The target is an SRPBCC family protein from Paraburkholderia: MATVYRDISVEAAAEDVWAALRDPANVAQVFAGVLTEARMENDVRWVTFADGTVIEERVIGVDDAHMRLAYTVGGGRFEHHHATLQVMQDSPQRCRVVWISDFKPDERIQMAEPLTDAGCAALKRNLARR

The starting binder is an antibody Fv: VH: QITLKESGPTLVKPTQTLTLTCTVSGFSLTDNDVNWIRQPPGKALEWLGVIRISGNTYYNAAFMSRLTITKDNSKNQVVLTMNNMDPVDTATYYCARSRLLAFQVVFDYWGQGTLVTVSS VL: DIQMTQSPSSLSASVGDRVTITCKASQDIENFLAWYQQKPGKAPKLLIYDASKRATGVPDRFSGSGYGTDFTFTISSLQPEDIATYFCQQLYSLPFTFGQGTKLEIK

A model of the two together, with the target as the first chain:
Amino acid sequence: MATVYRDISVEAAAEDVWAALRDPANVAQVFAGVLTEARMENDVRWVTFADGTVIEERVIGVDDAHMRLAYTVGGGRFEHHHATLQVMQDSPQRCRVVWISDFKPDERIQMAEPLTDAGCAALKRNLARR
Amino acid sequence: QITLKESGPTLVKPTQTLTLTCTVSGFSLTDNDVNWIRQPPGKALEWLGVIRISGNTYYNAAFMSRLTITKDNSKNQVVLTMNNMDPVDTATYYCARSRLLAFQVVFDYWGQGTLVTVSS
Amino acid sequence: DIQMTQSPSSLSASVGDRVTITCKASQDIENFLAWYQQKPGKAPKLLIYDASKRATGVPDRFSGSGYGTDFTFTISSLQPEDIATYFCQQLYSLPFTFGQGTKLEIK
């Protein structure tokens, strides 16, 4: 099993960041600059990247008590995949977003790491207050 | 126009520290990763490491104990530091941009390279 | 580390010839393979990524194929400006590794 673990600081209140993240259909706005569009039906979303690549993701759960969203990437890119985004408050005006992805085969880390790094940059940029 | 250019000393004595600077133009280090690669005379290219947009680094285990890659996004510079140089480290050193296309890493632009000779 | 074995090490061909260079990986790398052209004193240039996709601006006489361990790079009709060293790279796992190159010359 390979893991990508990122813990990024976001200059915004935890509840505002969670409000944006907790709506799975809002993913293209949250990741603007990386994603160009998204479509969601039931618990599945299709996200489109700038090069036209479409990725299917199944939303496993949204946990408001822990400000945690869980999802899996489908479509045969992984043998197994599970990821979570969790918001943790630091102060009234600052929080952290903890993004953990566990997957097989381990070699998918070559795709997963740069994508996660781009996603972290987008989160930090797009979710910072005003 | 996207360019990368390596600069630094061309002659280094054994045990000294090599410092090379990659100066980039036409793209931002906040949106693109940069790799260091070298080619010893008559041998295959060797990947040394990468610095990601986040500032995180990953190194080839063979060089990890003596290798540091840093960057300054505002100066468009990526710096390679390699300690304890040895004559076997004589090579042409390149920096290269990497990014994802169709979810695969590609090294789409390379610098021209700089030859570093390590000798007494 | 994944070893990349490239053949031939050098090749001489005439303008208009079909040229084929092969690259073999020591383990399955799926399609995580790139091909580069490097002319003397110049930066390497990306030609092919994902084993078979041409990079932007690369002429269609350049092509690649393969999956798993065996990969082929082809120039369909050799041009005088194609004199260069060509090399493959696996991007499947760290450390990324390269073939030793094929020096292409015109007869």

The site centres on a helical stretch from Glu107 to Ala121, where charged residues flank the nonpolar Met111, Pro114 and Leu115. Strands contribute Arg6, Phe49, Thr53 and Ile55, and loops add Asp51 and Arg77.

Antibody residues carry H: or L: for the heavy or light chain and are numbered sequentially along each; target residues have no prefix. Every structure and binding outcome here is computed, not measured.

## Round 1: Both chains

What do H:Ala102→Asn, L:Asn31→Asp and L:Tyr92→Asn do together? Predicted affinity rises sharply, and this becomes the working design, the base for further mutations.

In CDR-L1, L:Asp31 forms a salt bridge with Arg77, where the neutral asparagine had no stable partner. In CDR-L3, L:Asn92 still rests against Glu107 and adds a hydrogen bond to Arg108. H:Asn102 keeps alanine's backbone bond to Asp51. Engaging the two arginines plausibly helps, though the mutations share the credit.

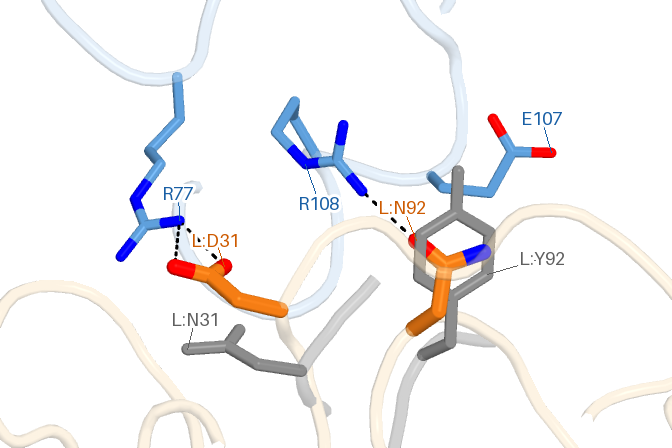
L:Tyr92→Asn and L:Asn31→Asp, with old side chains gray, new ones orange, and target Arg77, Glu107 and Arg108 blue. Each close-up shows one of several predicted models, with close polar atoms joined by dashes; the discussion ignores those that don't recur across predictions.

## Round 2: A ring in CDR-H2

How does H:Arg52→Tyr fare? It raises predicted affinity and joins the working design.

A salt bridge to Glu113 gives way to packing against Glu113 and Pro114. Elsewhere, L:Asn92 leaves Glu107, but H:Ser54 bonds to Asp117, H:Asn102 bonds to Thr53, and L:Glu30 pairs with Arg77. A flat ring may seat the loop on this helix better than a flexible, charged arm.

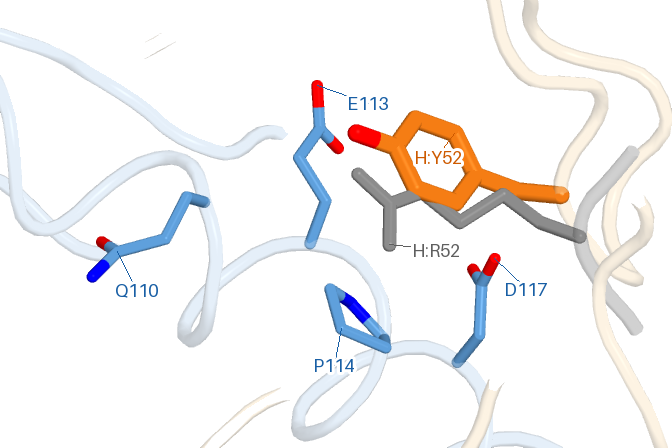
H:Arg52→Tyr beside target Glu113, Pro114 and Asp117.

## Round 3: The CDR-H3 hydrophobes

What about H:Leu100→Trp, H:Leu101→Asp and H:Phe103→Met? Predicted affinity falls steeply.

In the working design, H:Leu100 and H:Phe103 together cover Phe49, Ile55, Met111, Pro114 and Leu115, while H:Leu101 grazes Asp51. The variant cannot be placed reliably, so crowding by tryptophan and repulsion from Asp51 are only possibilities.

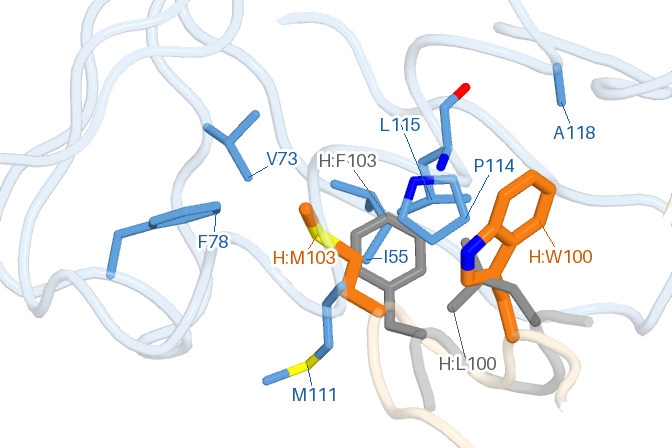
H:Phe103→Met and H:Leu100→Trp with target Ile55, Met111, Pro114 and Leu115.

## Round 4: Trimming and branching

What follows from H:Asn56→Ala with L:Leu94→Ile? The result is a large fall in predicted affinity.

H:Asn56 gives up only a faint touch on Arg6, while L:Ile94 loses leucine's packing against Gln110. The H:Ser54 bond to Asp117 also goes. Branching nearer the backbone may fit CDR-L3 poorly, but neither mutation is tested alone.

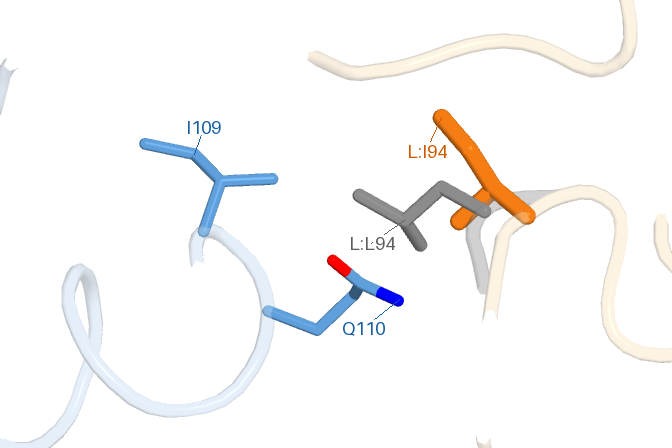
L:Leu94→Ile near target Ile109 and Gln110.

## Round 5: Two heavy-chain loops

Where do H:Tyr52→Val, H:Ser54→Glu and H:Leu100→Phe take the design? Its predicted affinity drops a long way.

All three original residues meet the target helix, and no dependable pose emerges without them. Valine may be too short to cover Pro114, glutamate could repel serine's partner Asp117, and phenylalanine may not fit leucine's space.

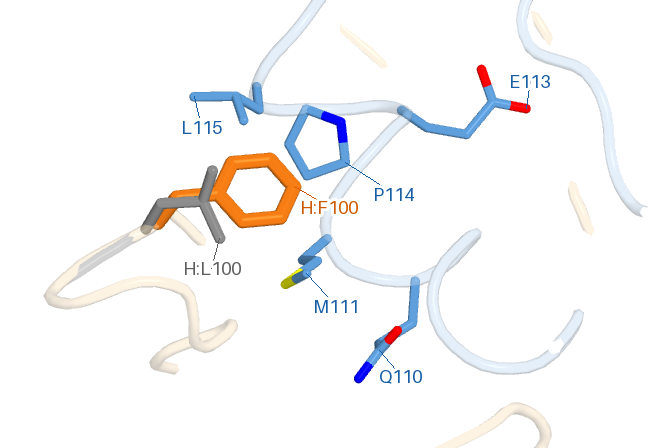
H:Leu100→Phe laid onto the earlier design's pose, with target Met111, Pro114 and Leu115.

## Round 6: Two asparagines

What happens with H:Asn102→Ser and L:Asn92→Leu? Predicted affinity falls.

H:Ser102 bonds to Asp51 but lacks asparagine's link to Thr53. L:Leu92 keeps a backbone bond to Gln110 and loses the bonds to Arg108, as fits a side chain with no polar group. The whole pose also shifts, making the cause hard to localize.

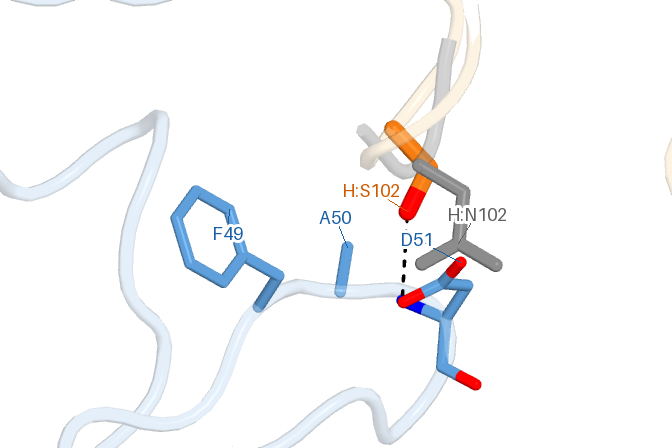
H:Asn102→Ser near target Phe49, Ala50 and Asp51, with the old binder laid onto the new pose.

## Round 7: Proline in CDR-H1

How does the design respond to H:Asp33→Pro? It suffers a steep fall in predicted affinity.

The aspartate sits near the like-charged Asp117, so removing it looks attractive. Proline makes no lasting contact, however, and H:Ser54 loses its bond to Asp117. Proline's constrained backbone may disturb the neighbouring loops, although the contacts do not establish that.

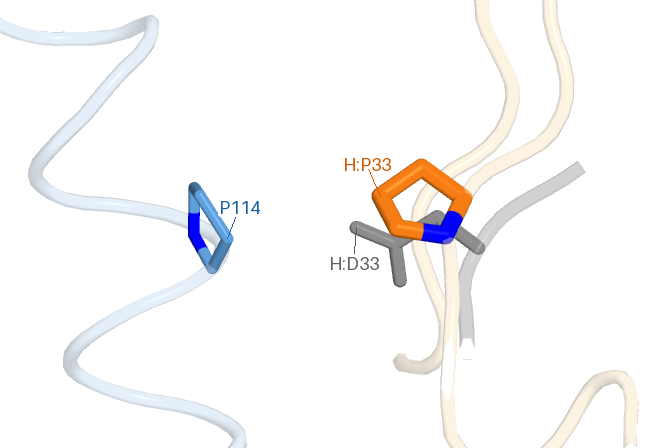
H:Asp33→Pro with target Pro114.

## Round 8: Neighbours in CDR-L1

What comes of pairing L:Asp31→Trp with L:Phe32→Thr? Predicted affinity falls heavily.

Tryptophan only brushes Arg77, where aspartate made a salt bridge. Threonine loses the ring's packing against Arg77 and Arg108. Arginines pair well with both acids and aromatic faces, and this variant gives up a contact of each kind.

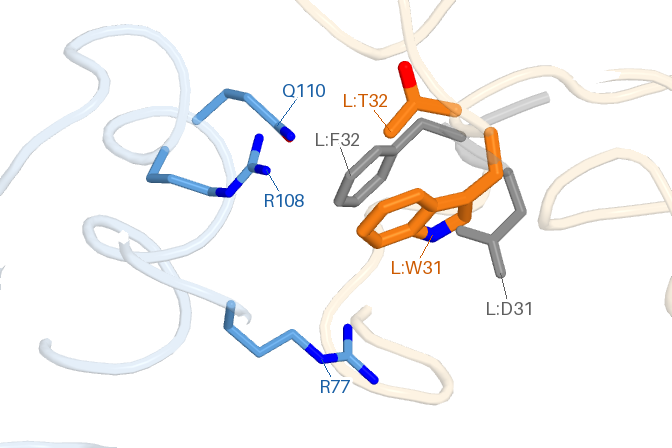
L:Phe32→Thr and L:Asp31→Trp beside target Arg77 and Arg108.

## Round 9: One ring in, one out

And H:Ile53→His with L:Phe32→Leu? Together they lower predicted affinity greatly.

Beforehand, H:Ile53 lies against Asp117 and L:Phe32 against the two arginines. Afterwards, the modelled placement is too uncertain to show which replacement matters.

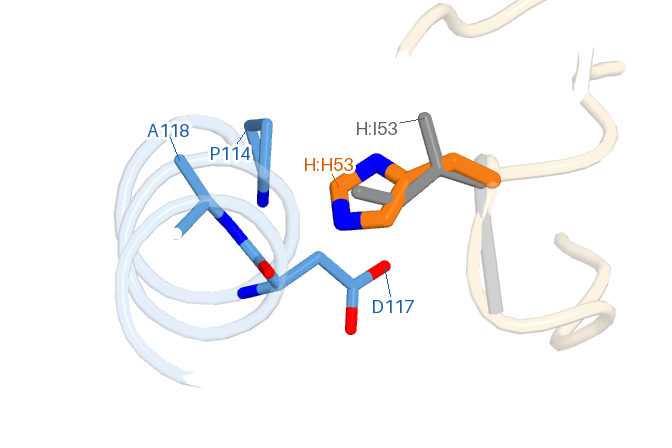
H:Ile53→His laid onto the earlier design's pose, with target Pro114, Asp117 and Ala118.

## Round 10: A serine in CDR-L3

What does L:Ser93→Ile do? Predicted affinity holds about level, and the working design keeps serine.

Isoleucine turns a glancing touch on Glu107 into packing. Other contacts come and go, including the loss of L:Asn92's backbone bond to Arg108. Extra nonpolar surface beside this glutamate seems to bring no net benefit.

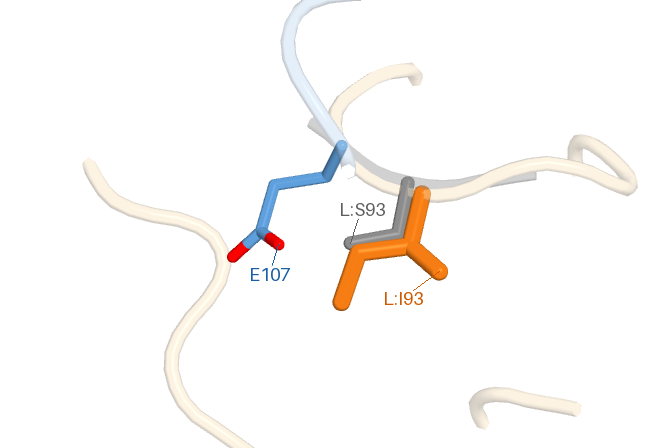
L:Ser93→Ile next to target Glu107.

## Round 11: Side-chain sizes

How do H:Ile53→Val, H:Asn102→Tyr and H:Phe103→Val work out? There is a sharp drop in predicted affinity.

H:Val53 still meets Asp117. H:Tyr102 trades hydrogen bonds for packing against Ala50 and Asp51. H:Val103 touches Phe49 and Thr53 but no longer reaches Ile55, Met111 or Leu115, which may leave the hydrophobic patch underfilled.

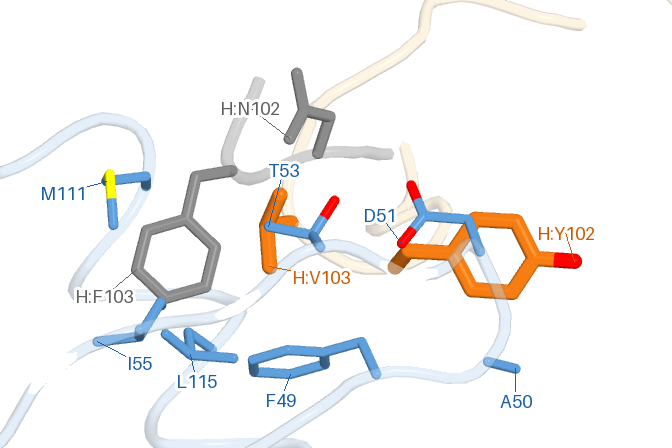
H:Phe103→Val and H:Asn102→Tyr with target Phe49, Asp51, Ile55, Met111 and Leu115.

## Round 12: Threonine in CDR-L1

What is the effect of L:Asp31→Thr alone? Predicted affinity goes down.

The Arg77 salt bridge disappears, along with heavy-chain contacts to Asp117, Met111 and Thr53. Since asparagine and tryptophan also fail to hold Arg77, the negative charge probably matters here.

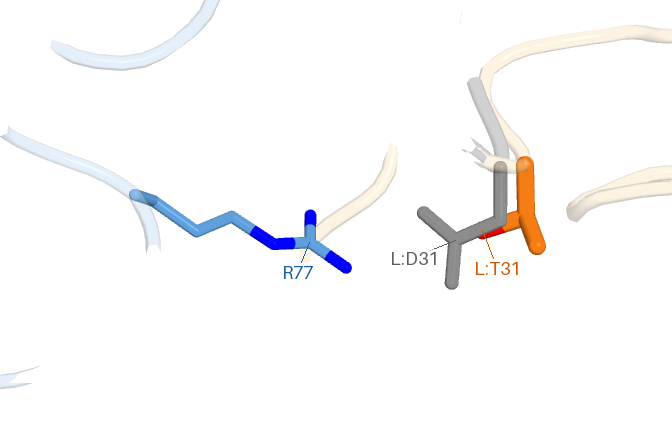
L:Asp31→Thr beside target Arg77.

## Round 13: Neighbours in CDR-L3

What if L:Asn92→Asp accompanies L:Ser93→Ile? Predicted affinity ends up far lower.

L:Asn92 had bonded to Arg108 and Gln110; the variant yields no trustworthy pose. Because the isoleucine alone changed little, suspicion falls on the aspartate or the combination. Nearby Glu107 might repel an added acid.

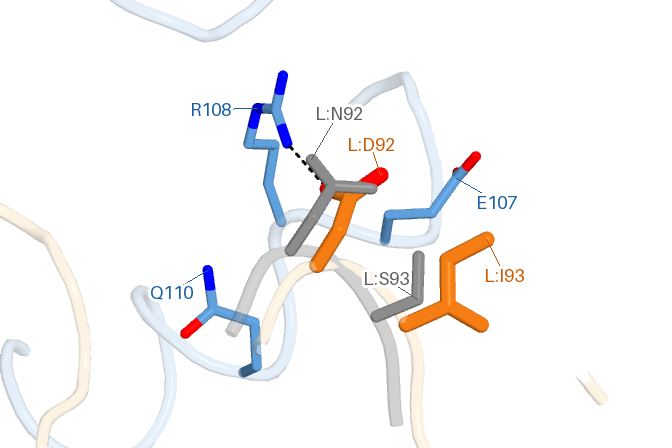
L:Asn92→Asp and L:Ser93→Ile with target Glu107, Arg108 and Gln110.

## Round 14: Three loops

How do H:Phe103→Leu, L:Asp31→Thr and L:Asn92→Leu combine? They send predicted affinity sharply down.

The light chain loses its L:Asp31 salt bridge and L:Asn92 hydrogen bonds, with L:Leu92 resting on Glu107 instead. H:Leu103 contacts Phe49, Thr53 and Ile55 but misses Met111 and Leu115. Only the threonine has been shown to be unfavorable alone.

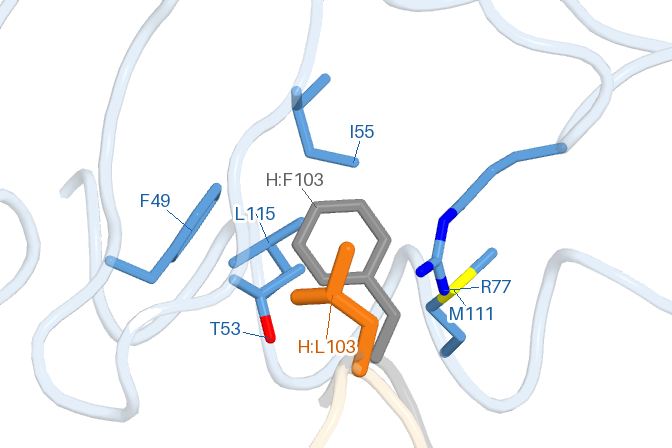
H:Phe103→Leu among target Phe49, Thr53, Ile55, Met111 and Leu115.

## Round 15: A CDR-H3 pair

What about H:Phe103→Leu with H:Arg99→Ile instead? Predicted affinity rises, and both enter the working design.

Here H:Leu103 retains phenylalanine's contacts with Phe49, Ile55, Met111 and Leu115, so this patch does not require a ring. In CDR-H2, H:Tyr52 gains packing on Asp117 and H:Ile53 on Ala118. Neither H:Arg99 nor H:Ile99 consistently touches the target, so any effect there is probably indirect. The two contributions cannot be separated.

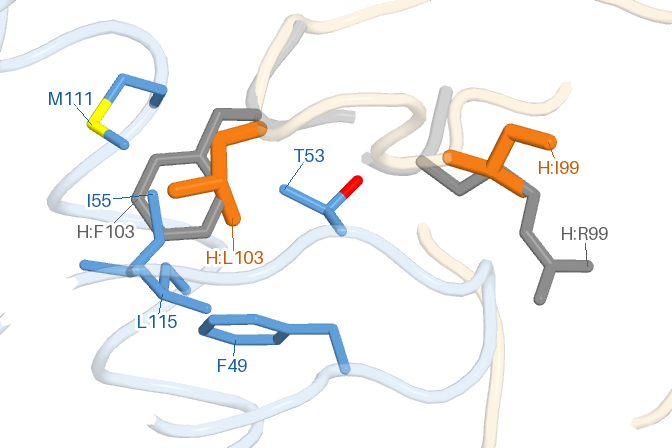
H:Phe103→Leu and H:Arg99→Ile with target Phe49, Ile55, Met111 and Leu115.

## Round 16: A reversion

How does H:Tyr52→Arg behave in this background? Predicted affinity falls, so tyrosine stays.

The Glu113 salt bridge returns, and H:Tyr58 bonds to that residue too. But the ring's packing is gone, and H:Ile53 and H:Ser54 lose their hydrogen bonds to Asp117. This supports the idea that tyrosine positions the surrounding loop.

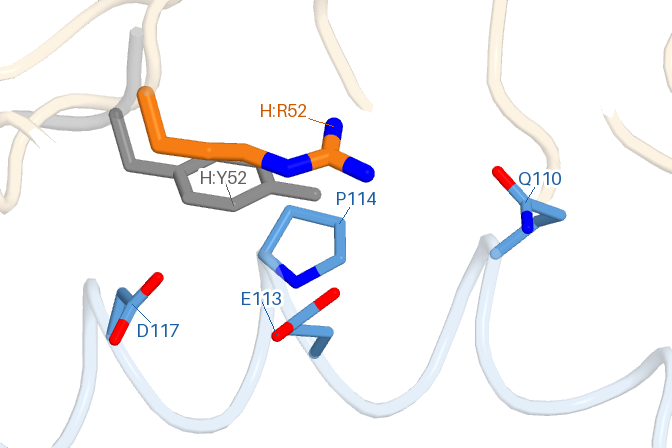
H:Tyr52→Arg beside target Glu113, Pro114 and Asp117.

## Round 17: A charge swap

What does L:Glu30→Arg bring? It brings a large fall in predicted affinity.

This CDR-L1 glutamate forms salt bridges with both Arg77 and Arg108. A positive charge would likely repel them, though there is no reliable pose to confirm it.

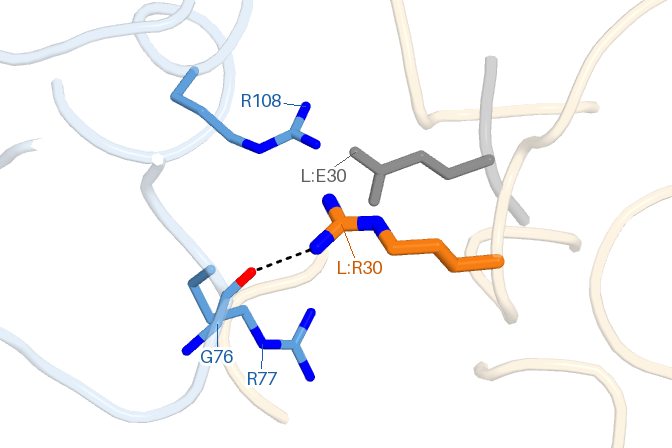
L:Glu30→Arg with target Arg77 and Arg108.

## What this target wants

The best design overall comes from round 15, with predicted affinity far above the start and a confidently modelled interface. It carries H:Arg52→Tyr, H:Arg99→Ile, H:Ala102→Asn, H:Phe103→Leu, L:Asn31→Asp and L:Tyr92→Asn.

Its sequence is: VH: QITLKESGPTLVKPTQTLTLTCTVSGFSLTDNDVNWIRQPPGKALEWLGVIYISGNTYYNAAFMSRLTITKDNSKNQVVLTMNNMDPVDTATYYCARSILLNLQVVFDYWGQGTLVTVSS VL: DIQMTQSPSSLSASVGDRVTITCKASQDIEDFLAWYQQKPGKAPKLLIYDASKRATGVPDRFSGSGYGTDFTFTISSLQPEDIATYFCQQLNSLPFTFGQGTKLEIK

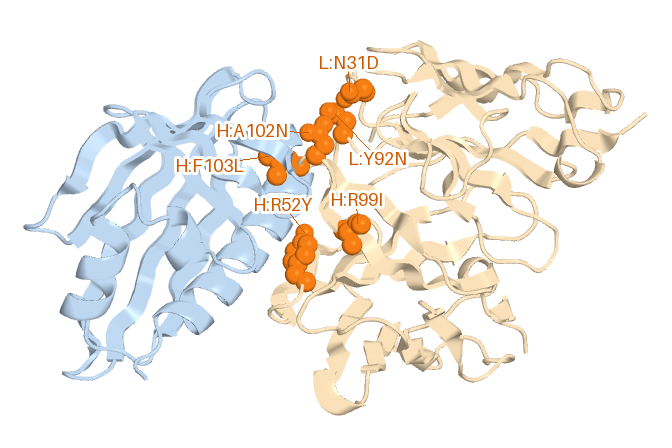
The final complex, with the target pale blue, the binder pale orange, and side chains changed from the start as orange spheres.

Around Arg77 and Arg108, the predictions favor acids at L:Glu30 and L:Asp31, an aromatic ring at L:Phe32 and a neutral hydrogen-bonding group at L:Asn92. Nearby, nonpolar L:Leu94 and L:Phe96 lie against Gln110.

Further along the helix, they favor the ring of H:Tyr52 over a salt bridge to Glu113, with H:Ile53 and the small, polar H:Ser54 holding Asp117. The hydrophobic patch is well served by H:Leu100 and H:Leu103, the latter paired with H:Ile99, while H:Asn102 bonds through its backbone to Asp51.

The predictions argue against removing or reversing the CDR-L1 negative charges, restoring H:Arg52, or replacing H:Asp33 with proline. More tentatively, since these mutations came in groups, they disfavor large aromatics in place of H:Leu100, valine in place of H:Leu103, and leucine or aspartate in place of L:Asn92.